# Nanobody design against TusB

The target is the TusB protein from Vibrionaceae: MLHIVKSLNKLDLALQYRLNGDDILLVESATYAGNPKYYRHALLKRVLDNVFLLEEDVIARGILNLISDHISLISFDDFVELTAKHAQSISW

The starting nanobody, numbered sequentially along its chain, is: EVQLVESGGGLVQAGGSLGLSCSASGLTIPFRLMGWYRQAPGKQREFVARISLFGSTDYADTVKGRFTISRDNAKNTVYLQMNSLKPEDTAVYYCSSSRSVYSEYWGQGTLVTVSS

Backbone model:
């Protein structure tokens, strides 16, 4: 399953519902979770291989220079491919 | 410091096969996009193949059906399997990788010579 997280306040709940093999895509304001100074950033550390940030949203919000080097950025074209990888997606 | 190192180049007879690899160091996450370009003597560098983080591939028309790109994200390594090689495939093959739209890295190149 793909979890599309649109806001920071839903990240913790999305992580609680995540099953092994699920991917998490952070979009819109939730992209700020990629900043190590975000106080709940540590929640991502155990799932880093499955967490992605939409690069277009990171750039549009001017936070590219704040994003951890340990988190993968993906384009919108990659997002299309990621949704095709999973049978279902859920938005948070 | 990010470094890309190509290997596997050499001399091969027309119709033969050769496998190239490119290993990345100095980065803790997989590259978003990895690929291969080539440059023959006196020619412009041209696109050969690329592979996305999720495995989607794209090939130059001149190599479709003969070359296969693959990647191992755990090793941050990209491979190019070249089959049915032709003398016109003779070139220096360069590995390329990008982490974002603003960061692109290149290897030093590996020479492939296809003799008739």
């Amino acid at each position: 399953m793909l979890h599309i997280v649109k806001s920071l306040n839903k990240l913790d709940l999305a992580l609680q519902y995540r099953l092994n093999g699920d991917d998490i895509l952070l979009v819109e304001s939730a992209t700020y979770a990629g900043n190590p100074k975000y106080y709940r950033h540590a929640l991502l550390k155990r799932v880093l291989d499955n967490v992605f940030l939409l690069e277009e949203d990171v750039i549009a919000r001017g936070i590219l220079n704040l994003i951890s080097d340990h988190i993968s950025l993906i384009s919108f074209d990659d997002f299309v491919e990621l949704t095709a990888k999973h049978a279902q997606s859920i938005s948070w | 410091e990010v470094q890309l190192v190509e290997s596997g180049g050499g001399l091969v007879q027309a119709g033969g096969s050769l496998g190239l690899s490119c290993s990345a160091s100095g980065l803790t996450i997989p590259f978003r996009l990895m690929g291969w370009y080539r440059q023959a003597p006196g020619k412009q560098r041209e696109f050969v193949a690329r592979i996305s983080l999720f495995g989607s591939t794209d090939y130059a028309d001149t190599v479709k059906g003969r070359f296969t790109i693959s990647r191992d994200n755990a090793k941050n390594t990209v491979y190019l399997q070249m089959n049915s090689l032709k003398p016109e495939d003779t070139a220096v093959y360069y590995c390329s990788s990008s982490r974002s739209v603003y960061s692109e890295y290149w290897g030093q190149g590996t020479l492939v010579t296809v003799s008739s």

All structures here, and all verdicts on whether a swap strengthens, weakens or maintains binding, come from computation rather than measurement.

1. S52R changes the binder's Ser52, a CDR2 residue that hydrogen bonds to the target's Glu81. Predicted binding is stronger than for the starting design, and this variant becomes the reference on which further swaps are made. Arg52 only grazes the target's Asp78 and Glu81, and the binder's Arg32 loses its salt bridge to Asp78. Direct contacts do not explain the gain, though a positive charge beside this acidic helix may help.

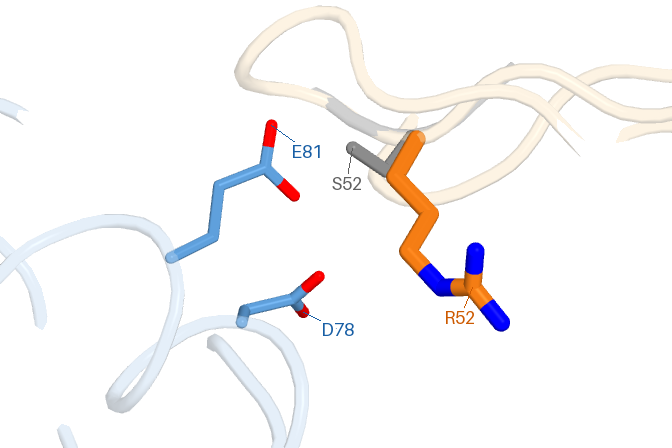
S52R is shown with the old side chain in gray, the new one in orange, and the target's Asp78 and Glu81 in blue. These views use one predicted model apiece and draw its polar contacts as dashes; the description keeps to bonds found in a majority of the models.

2. R32N and G55R alter CDR1 and CDR2 together. In the reference, the binder's Arg32 forms a salt bridge with target Glu55 and rests on Ile74, while the backbone of binder Gly55 hydrogen bonds to target Glu81. The variant comes out behind in the prediction, with no reliable placement on the target. Removing the salt bridge or crowding the glycine's position could each be responsible.

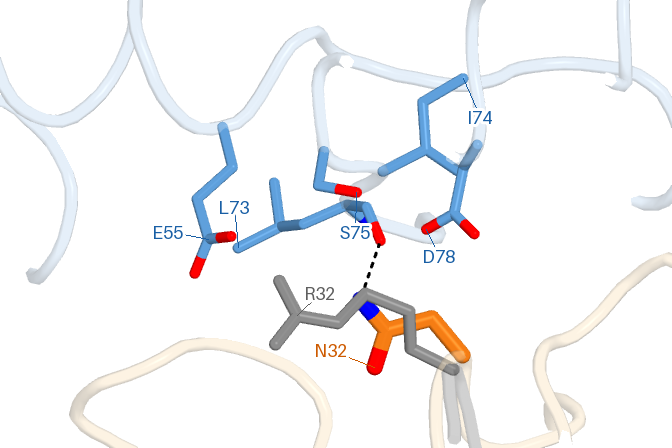
R32N is shown with the target's Glu55, Ile74 and Asp78.

3. I29L reshapes the CDR1 side chain lying against the target's His70 and Ile71, and R52S removes the arginine that grazes target Asp78 and Glu81. Predicted binding is weaker, and the complex is too uncertain to read contacts from. Undoing the earlier gain at position 52 may be explanation enough, so the effect of leucine stays open.

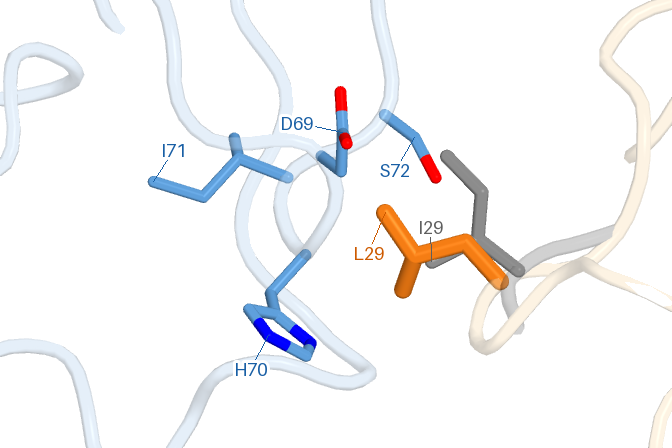
I29L appears beside the target loop from Asp69 to Ser72.

4. Y102I replaces the CDR3 tyrosine that sits against the target's Ile59 and Leu64. The prediction puts this variant behind the reference. Ile102 still meets Leu64 but no longer reaches Ile59, which suggests that a broad aromatic ring covers this hydrophobic patch better than a shorter, branched side chain.

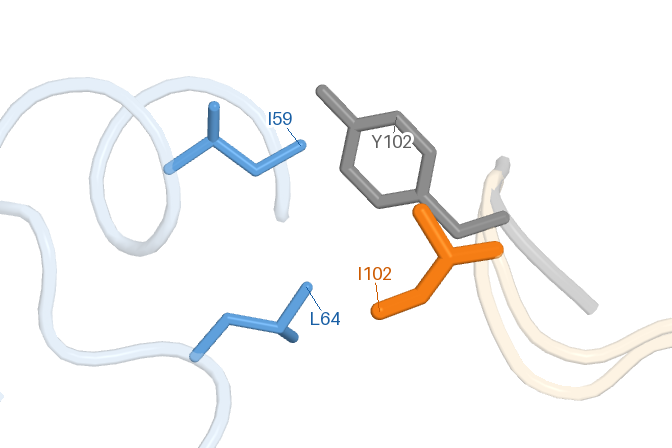
Y102I is drawn with the target's Ile59 and Leu64.

5. R32I and Y102V put branched hydrophobic residues in place of the binder's Arg32, which meets target Glu55 and Ile74, and its Tyr102, which covers target Ile59 and Leu64. Predicted binding is much weaker. No dependable structure emerges, but isoleucine cannot form a salt bridge and valine has even less reach than the isoleucine tried at 102, so both swaps plausibly contribute.

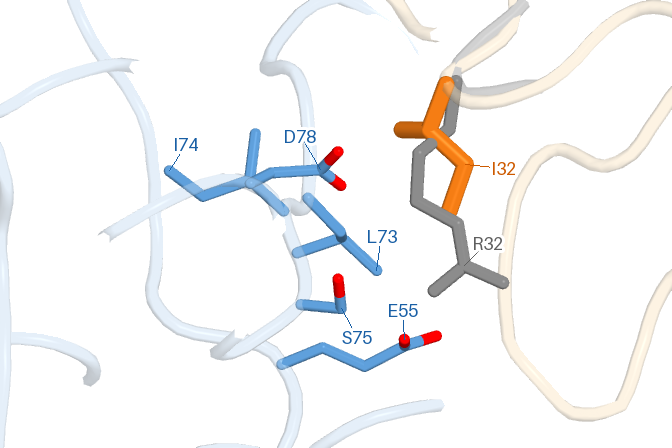
R32I is shown near the target's Glu55, Ile74 and Asp78.

6. R52W exchanges the binder's arginine at the edge of target Asp78 and Glu81 for tryptophan. This variant falls far behind in the prediction, and its position on the target is unresolved. A bulky, uncharged ring probably suits this acidic surface poorly compared with a flexible, positive side chain.

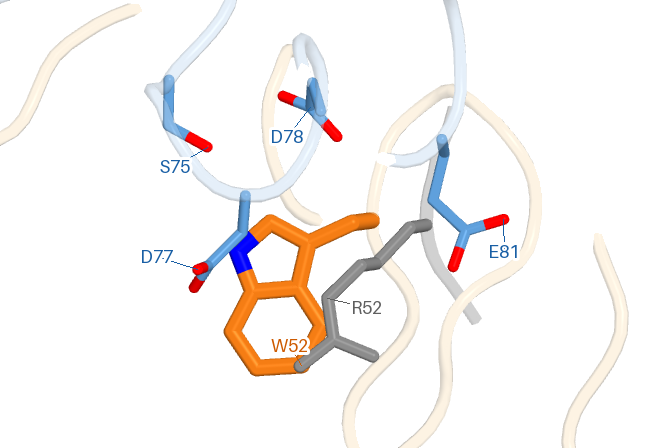
R52W appears with the target's Ser75, Asp77, Asp78 and Glu81.

7. I29V and F54L each shrink a hydrophobic side chain. The binder's Ile29 touches target His70 and Ile71, while its Phe54, in CDR2, nestles among target Phe52, Ile74, Asp78, Glu81 and Leu82. Binding is predicted to be much weaker, and the model offers no trustworthy contacts. Losing the ring's broad packing is a likely cause, although the swaps are not tested separately.

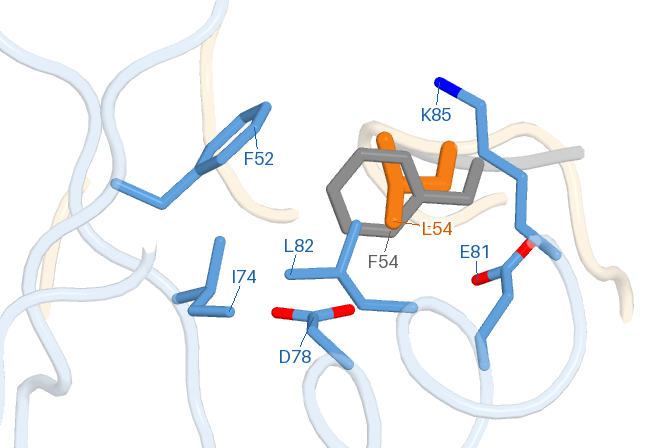
F54L is shown among the target's Phe52, Ile74, Asp78, Glu81 and Leu82.

8. I29A and R32K both lie in CDR1, where Ile29 leans on the target's His70 and Ile71, and Arg32 contacts the target's Glu55 and Ile74. The variant comes out far ahead in the prediction and becomes the reference. Lys32 keeps the Glu55 salt bridge and the Ile74 contact. Ala29 fits against target His70, Ile71 and Ser72 and forms a backbone-to-backbone hydrogen bond with Asp69. Binder Thr28 leaves His70 for the Asp69 backbone, the backbone of binder Pro30 bonds to Ser72, and binder Arg52 gains a salt bridge to target Asp77. A smaller residue at 29 may let the backbones draw closer, but the gain belongs to the pair of swaps.

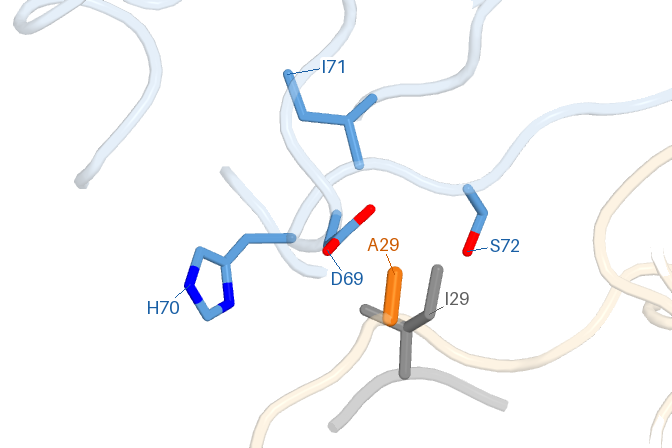
I29A is drawn with the target's Asp69, His70, Ile71 and Ser72.

9. R99E reverses a charge in CDR3. The binder's Arg99 hydrogen bonds to the target backbone at Ser68 and Ile71, forms a salt bridge with Asp69 and lies against Leu73. Predicted binding is far weaker, with no credible bound arrangement. Glutamate cannot donate hydrogen bonds to backbone carbonyls, and Asp69 probably repels it.

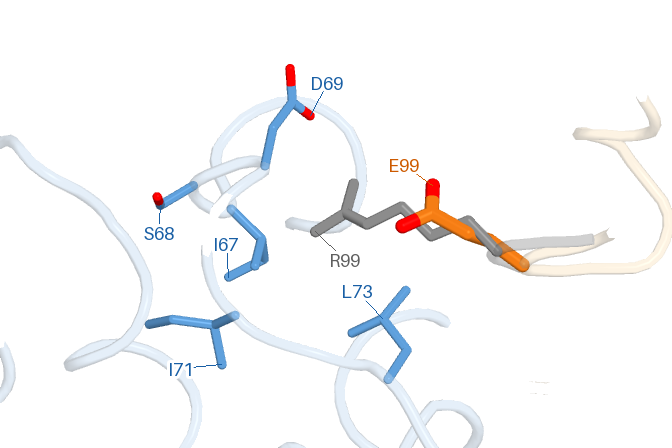
R99E is laid onto the earlier design's pose beside the target's Ser68, Asp69, Ile71 and Leu73.

10. R52K and S100A change the binder's Arg52, now salt-bridged to target Asp77 and Asp78, and its Ser100, a CDR3 residue touching target Leu64. This pair comes out behind in the prediction. Ala100 still touches Leu64, while Lys52 pairs with target Asp78 and Glu81. The backbones of binder Gly55 and Ser56 lose their hydrogen bonds to Glu81, and binder Val101 loses its packing against target Glu55. These losses may outweigh some added CDR1 packing.

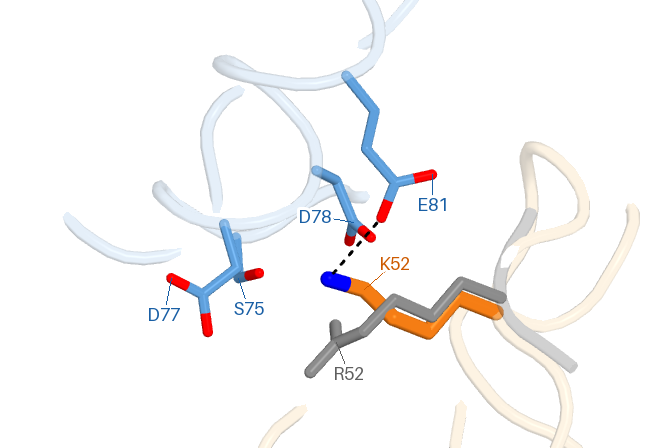
R52K is shown with the target's Ser75, Asp77, Asp78 and Glu81.

11. P30V and R99Y replace the CDR1 proline whose backbone bonds to target Ser72 and the CDR3 arginine that engages target Ser68, Asp69, Ile71 and Leu73. The prediction places the variant far behind. Val30 preserves the Ser72 bond. Tyr99 keeps the Ile71 backbone bond and the Leu73 contact but loses the Ser68 bond and the Asp69 salt bridge, which may account for much of the drop. Binder Lys32 also leaves target Ile74, and a cost from removing the rigid proline cannot be excluded.

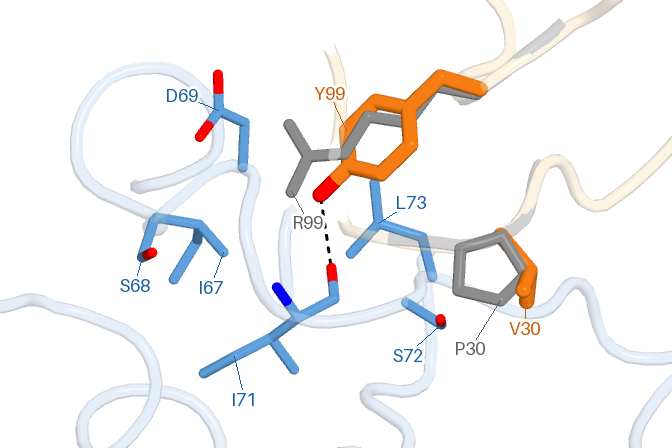
R99Y and P30V appear with the target's Ser68, Asp69, Ile71, Ser72 and Leu73.

12. A29L enlarges the binder's alanine against the target loop from Asp69 to Ser72, and K32R restores arginine where lysine meets target Glu55 and Ile74. Predicted binding is much weaker. Arg32 keeps those partners and adds target Asp78. Leu29 still touches the loop, but its backbone bond to Asp69 is gone, as are the bonds from binder Thr28 to Asp69 and binder Pro30 to Ser72. The pattern suggests that bulk at 29 holds the backbones apart.

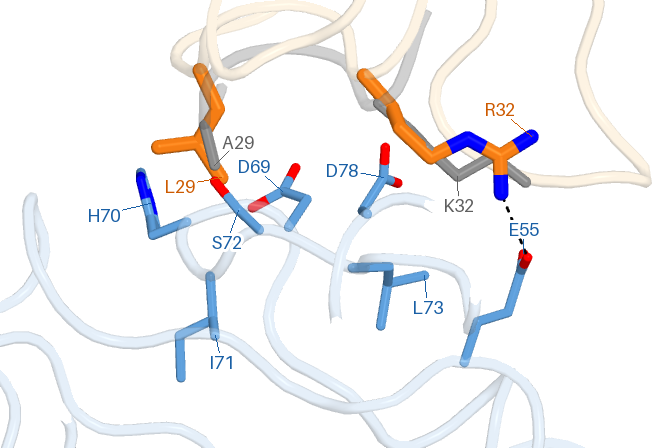
A29L and K32R are drawn with the target's Glu55, Asp78 and the stretch from Asp69 to Leu73.

13. F54P and S100P introduce prolines at the binder's Phe54, seated among target Phe52, Ile74, Asp78, Glu81 and Leu82, and its Ser100, next to target Leu64. The variant lands far behind in the prediction and cannot be placed with confidence. Proline lacks the aromatic surface of phenylalanine and restricts the backbone, so lost packing and distorted loops are both plausible.

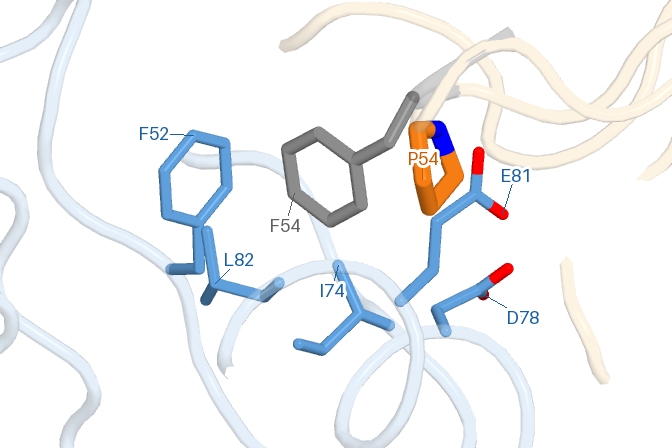
F54P is overlaid on the earlier design's pose with the target's Phe52, Ile74, Asp78, Glu81 and Leu82.

14. S100N and V101S change neighbors in CDR3. Ser100 touches the target's Leu64, while Val101 rests against the target's Glu55 and bonds to it through its own backbone. Predicted binding is about level, and the reference stays as it is. Asn100 keeps the Leu64 contact, and Ser101 retains the backbone bond while trading packing for a side-chain hydrogen bond to Glu55. These positions seem to tolerate modest polar swaps, perhaps because the backbone supplies part of the grip.

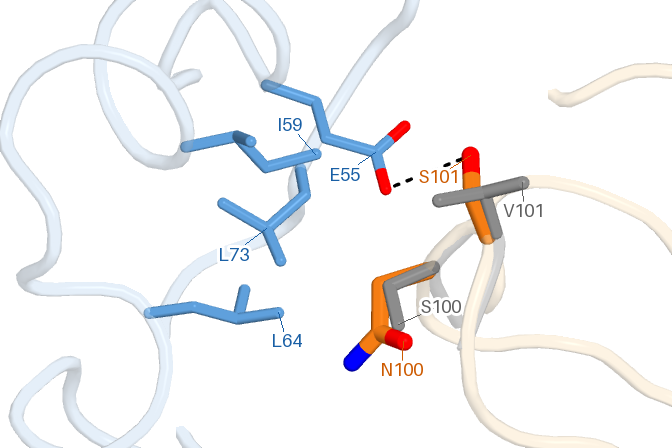
S100N and V101S are shown with the target's Glu55, Ile59, Leu64 and Leu73.

15. R52S, this time alone, returns serine to the binder position where arginine pairs with target Asp77 and Asp78. Binding is predicted to be far weaker. Ser52 hydrogen bonds to target Glu81, and binder Leu27 and Thr28 pick up contacts with target Asp69 and His70, respectively. These apparently fall well short of replacing the salt bridges to the acidic helix.

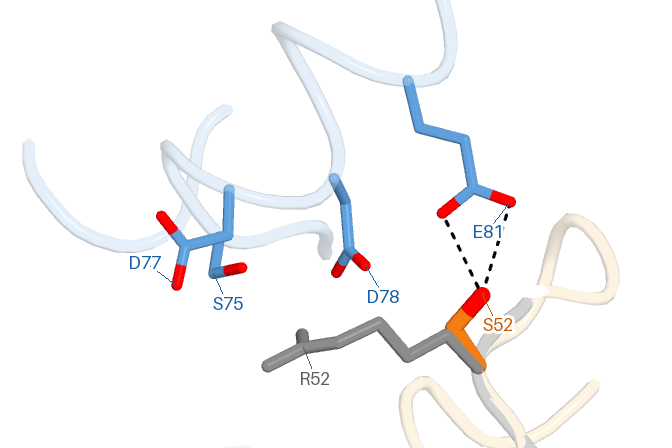
R52S appears beside the target's Ser75, Asp77, Asp78 and Glu81.

16. T28S trims the binder's Thr28, which bonds to the backbone of target Asp69, and R99D replaces the arginine that pairs with Asp69 and contacts target Ser68, Ile71 and Leu73. In the prediction the variant comes out far behind, without a well-defined complex. The result echoes R99E and suggests that an acid at 99 is unwelcome here, while the share due to Ser28 is unknown.

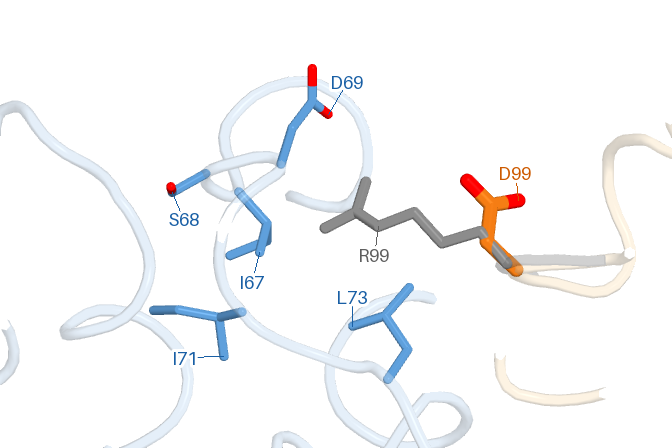
R99D is placed on the earlier design's pose near the target's Ser68, Asp69, Ile71 and Leu73.

17. L27I and L53I shift the branch point of the binder's Leu27, which touches target His70 from CDR1, and its Leu53, which touches target Phe52 from CDR2. Predicted binding is stronger, making this variant the reference. Ile27 lies against target Asp69, and Ile53 keeps Phe52 while also reaching target Ile74 and Asp78. Binder Thr28 moves from the Asp69 backbone to His70, and binder Gly55 loses its bond to target Glu81. Broader packing at 53 is a plausible reason, though neither swap is isolated.

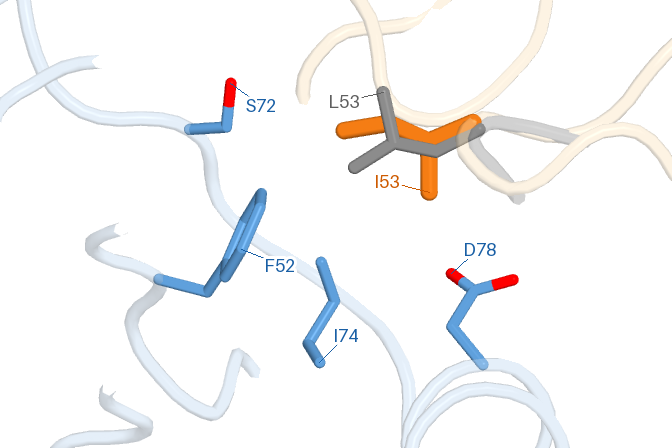
L53I is drawn with the target's Phe52, Ser72, Ile74 and Asp78.

18. R52V replaces the binder's Arg52, which in this reference rests on target Asp77, bonds to its backbone and forms salt bridges with Asp78 and Glu81. The variant comes out behind in the prediction. Val52 makes only glancing contact with Asp78 and Glu81, and binder Ile53 loses touch with Asp78. Valine probably lacks both the reach and the charge to engage the helix.

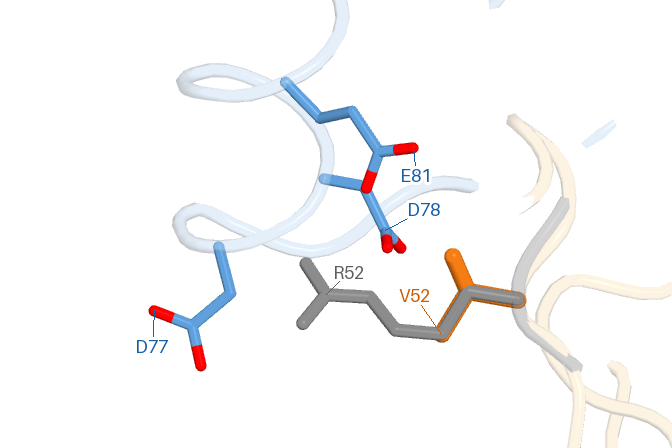
R52V is shown with the target's Asp77, Asp78 and Glu81.

19. K32T and F54K remove a positive charge from CDR1 and add one to CDR2. The binder's Lys32 pairs with target Glu55 and touches Ile74, and its Phe54 sits among target Phe52, Ile74, Asp78, Glu81 and Leu82. Predicted binding is much weaker, and the bound geometry is uncertain. Threonine cannot keep the salt bridge, and lysine is probably a poor substitute for the ring despite the acids nearby.

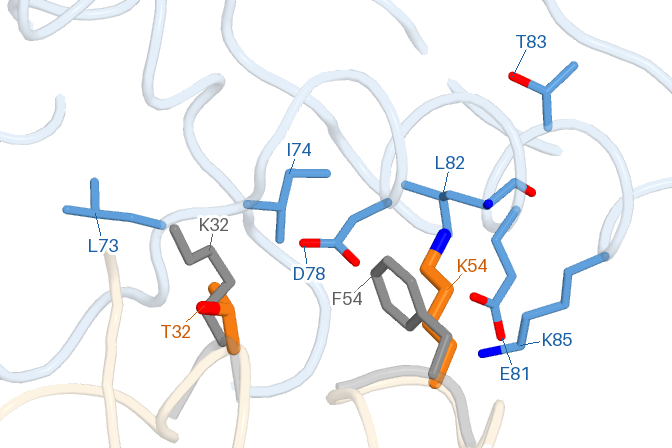
F54K and K32T are laid onto the earlier design's pose with the target's Ile74, Asp78, Glu81 and Leu82.

The best design overall is variant 17, which carries L27I, I29A, R32K, S52R and L53I. It comes out far ahead of the starting nanobody in the prediction, with a confidently modelled interface. Its sequence is: EVQLVESGGGLVQAGGSLGLSCSASGITAPFKLMGWYRQAPGKQREFVARIRIFGSTDYADTVKGRFTISRDNAKNTVYLQMNSLKPEDTAVYYCSSSRSVYSEYWGQGTLVTVSS

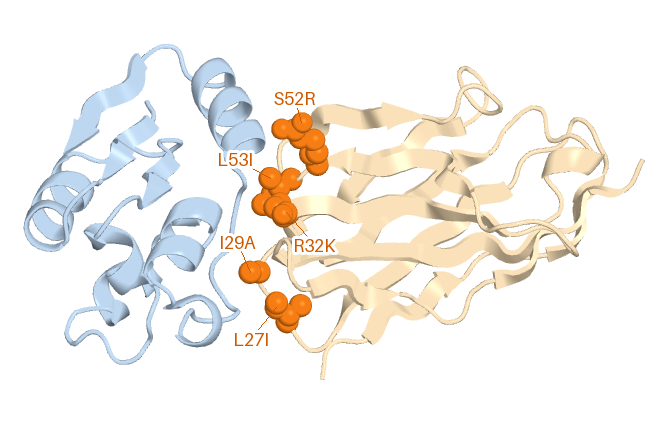
The whole final complex is shown with the target in pale blue, the binder in pale orange and the side chains that differ from the start as orange spheres.

Against this target, the predictions favor positive charge facing the acidic residues and broad hydrophobic packing beside them. In CDR2, binder position 52 does best with arginine, which reaches the target's Asp77, Asp78 and Glu81. Next to it, the binder's Ile53 and aromatic Phe54 cover the surface around target Phe52 and Ile74. In CDR1, the favored combination is a small alanine at 29, which appears to allow backbone bonding to the target loop from Asp69 to Ser72, and lysine at 32, paired with target Glu55. In CDR3, the predictions favor Arg99 for its hydrogen bonds to the target backbone at Ser68 and Ile71, and the ring of Tyr102 for spanning target Ile59 and Leu64. Binder positions 100 and 101 have room for modest polar swaps.

The clearest things to avoid, each predicted to weaken binding on its own, are serine, valine or tryptophan at binder position 52, glutamate at 99 and isoleucine at 102. Paired swaps argue less directly against leucine at 29, an uncharged residue at 32, lysine at 52, a nonaromatic residue at 54, aspartate or tyrosine at 99, and proline at 100.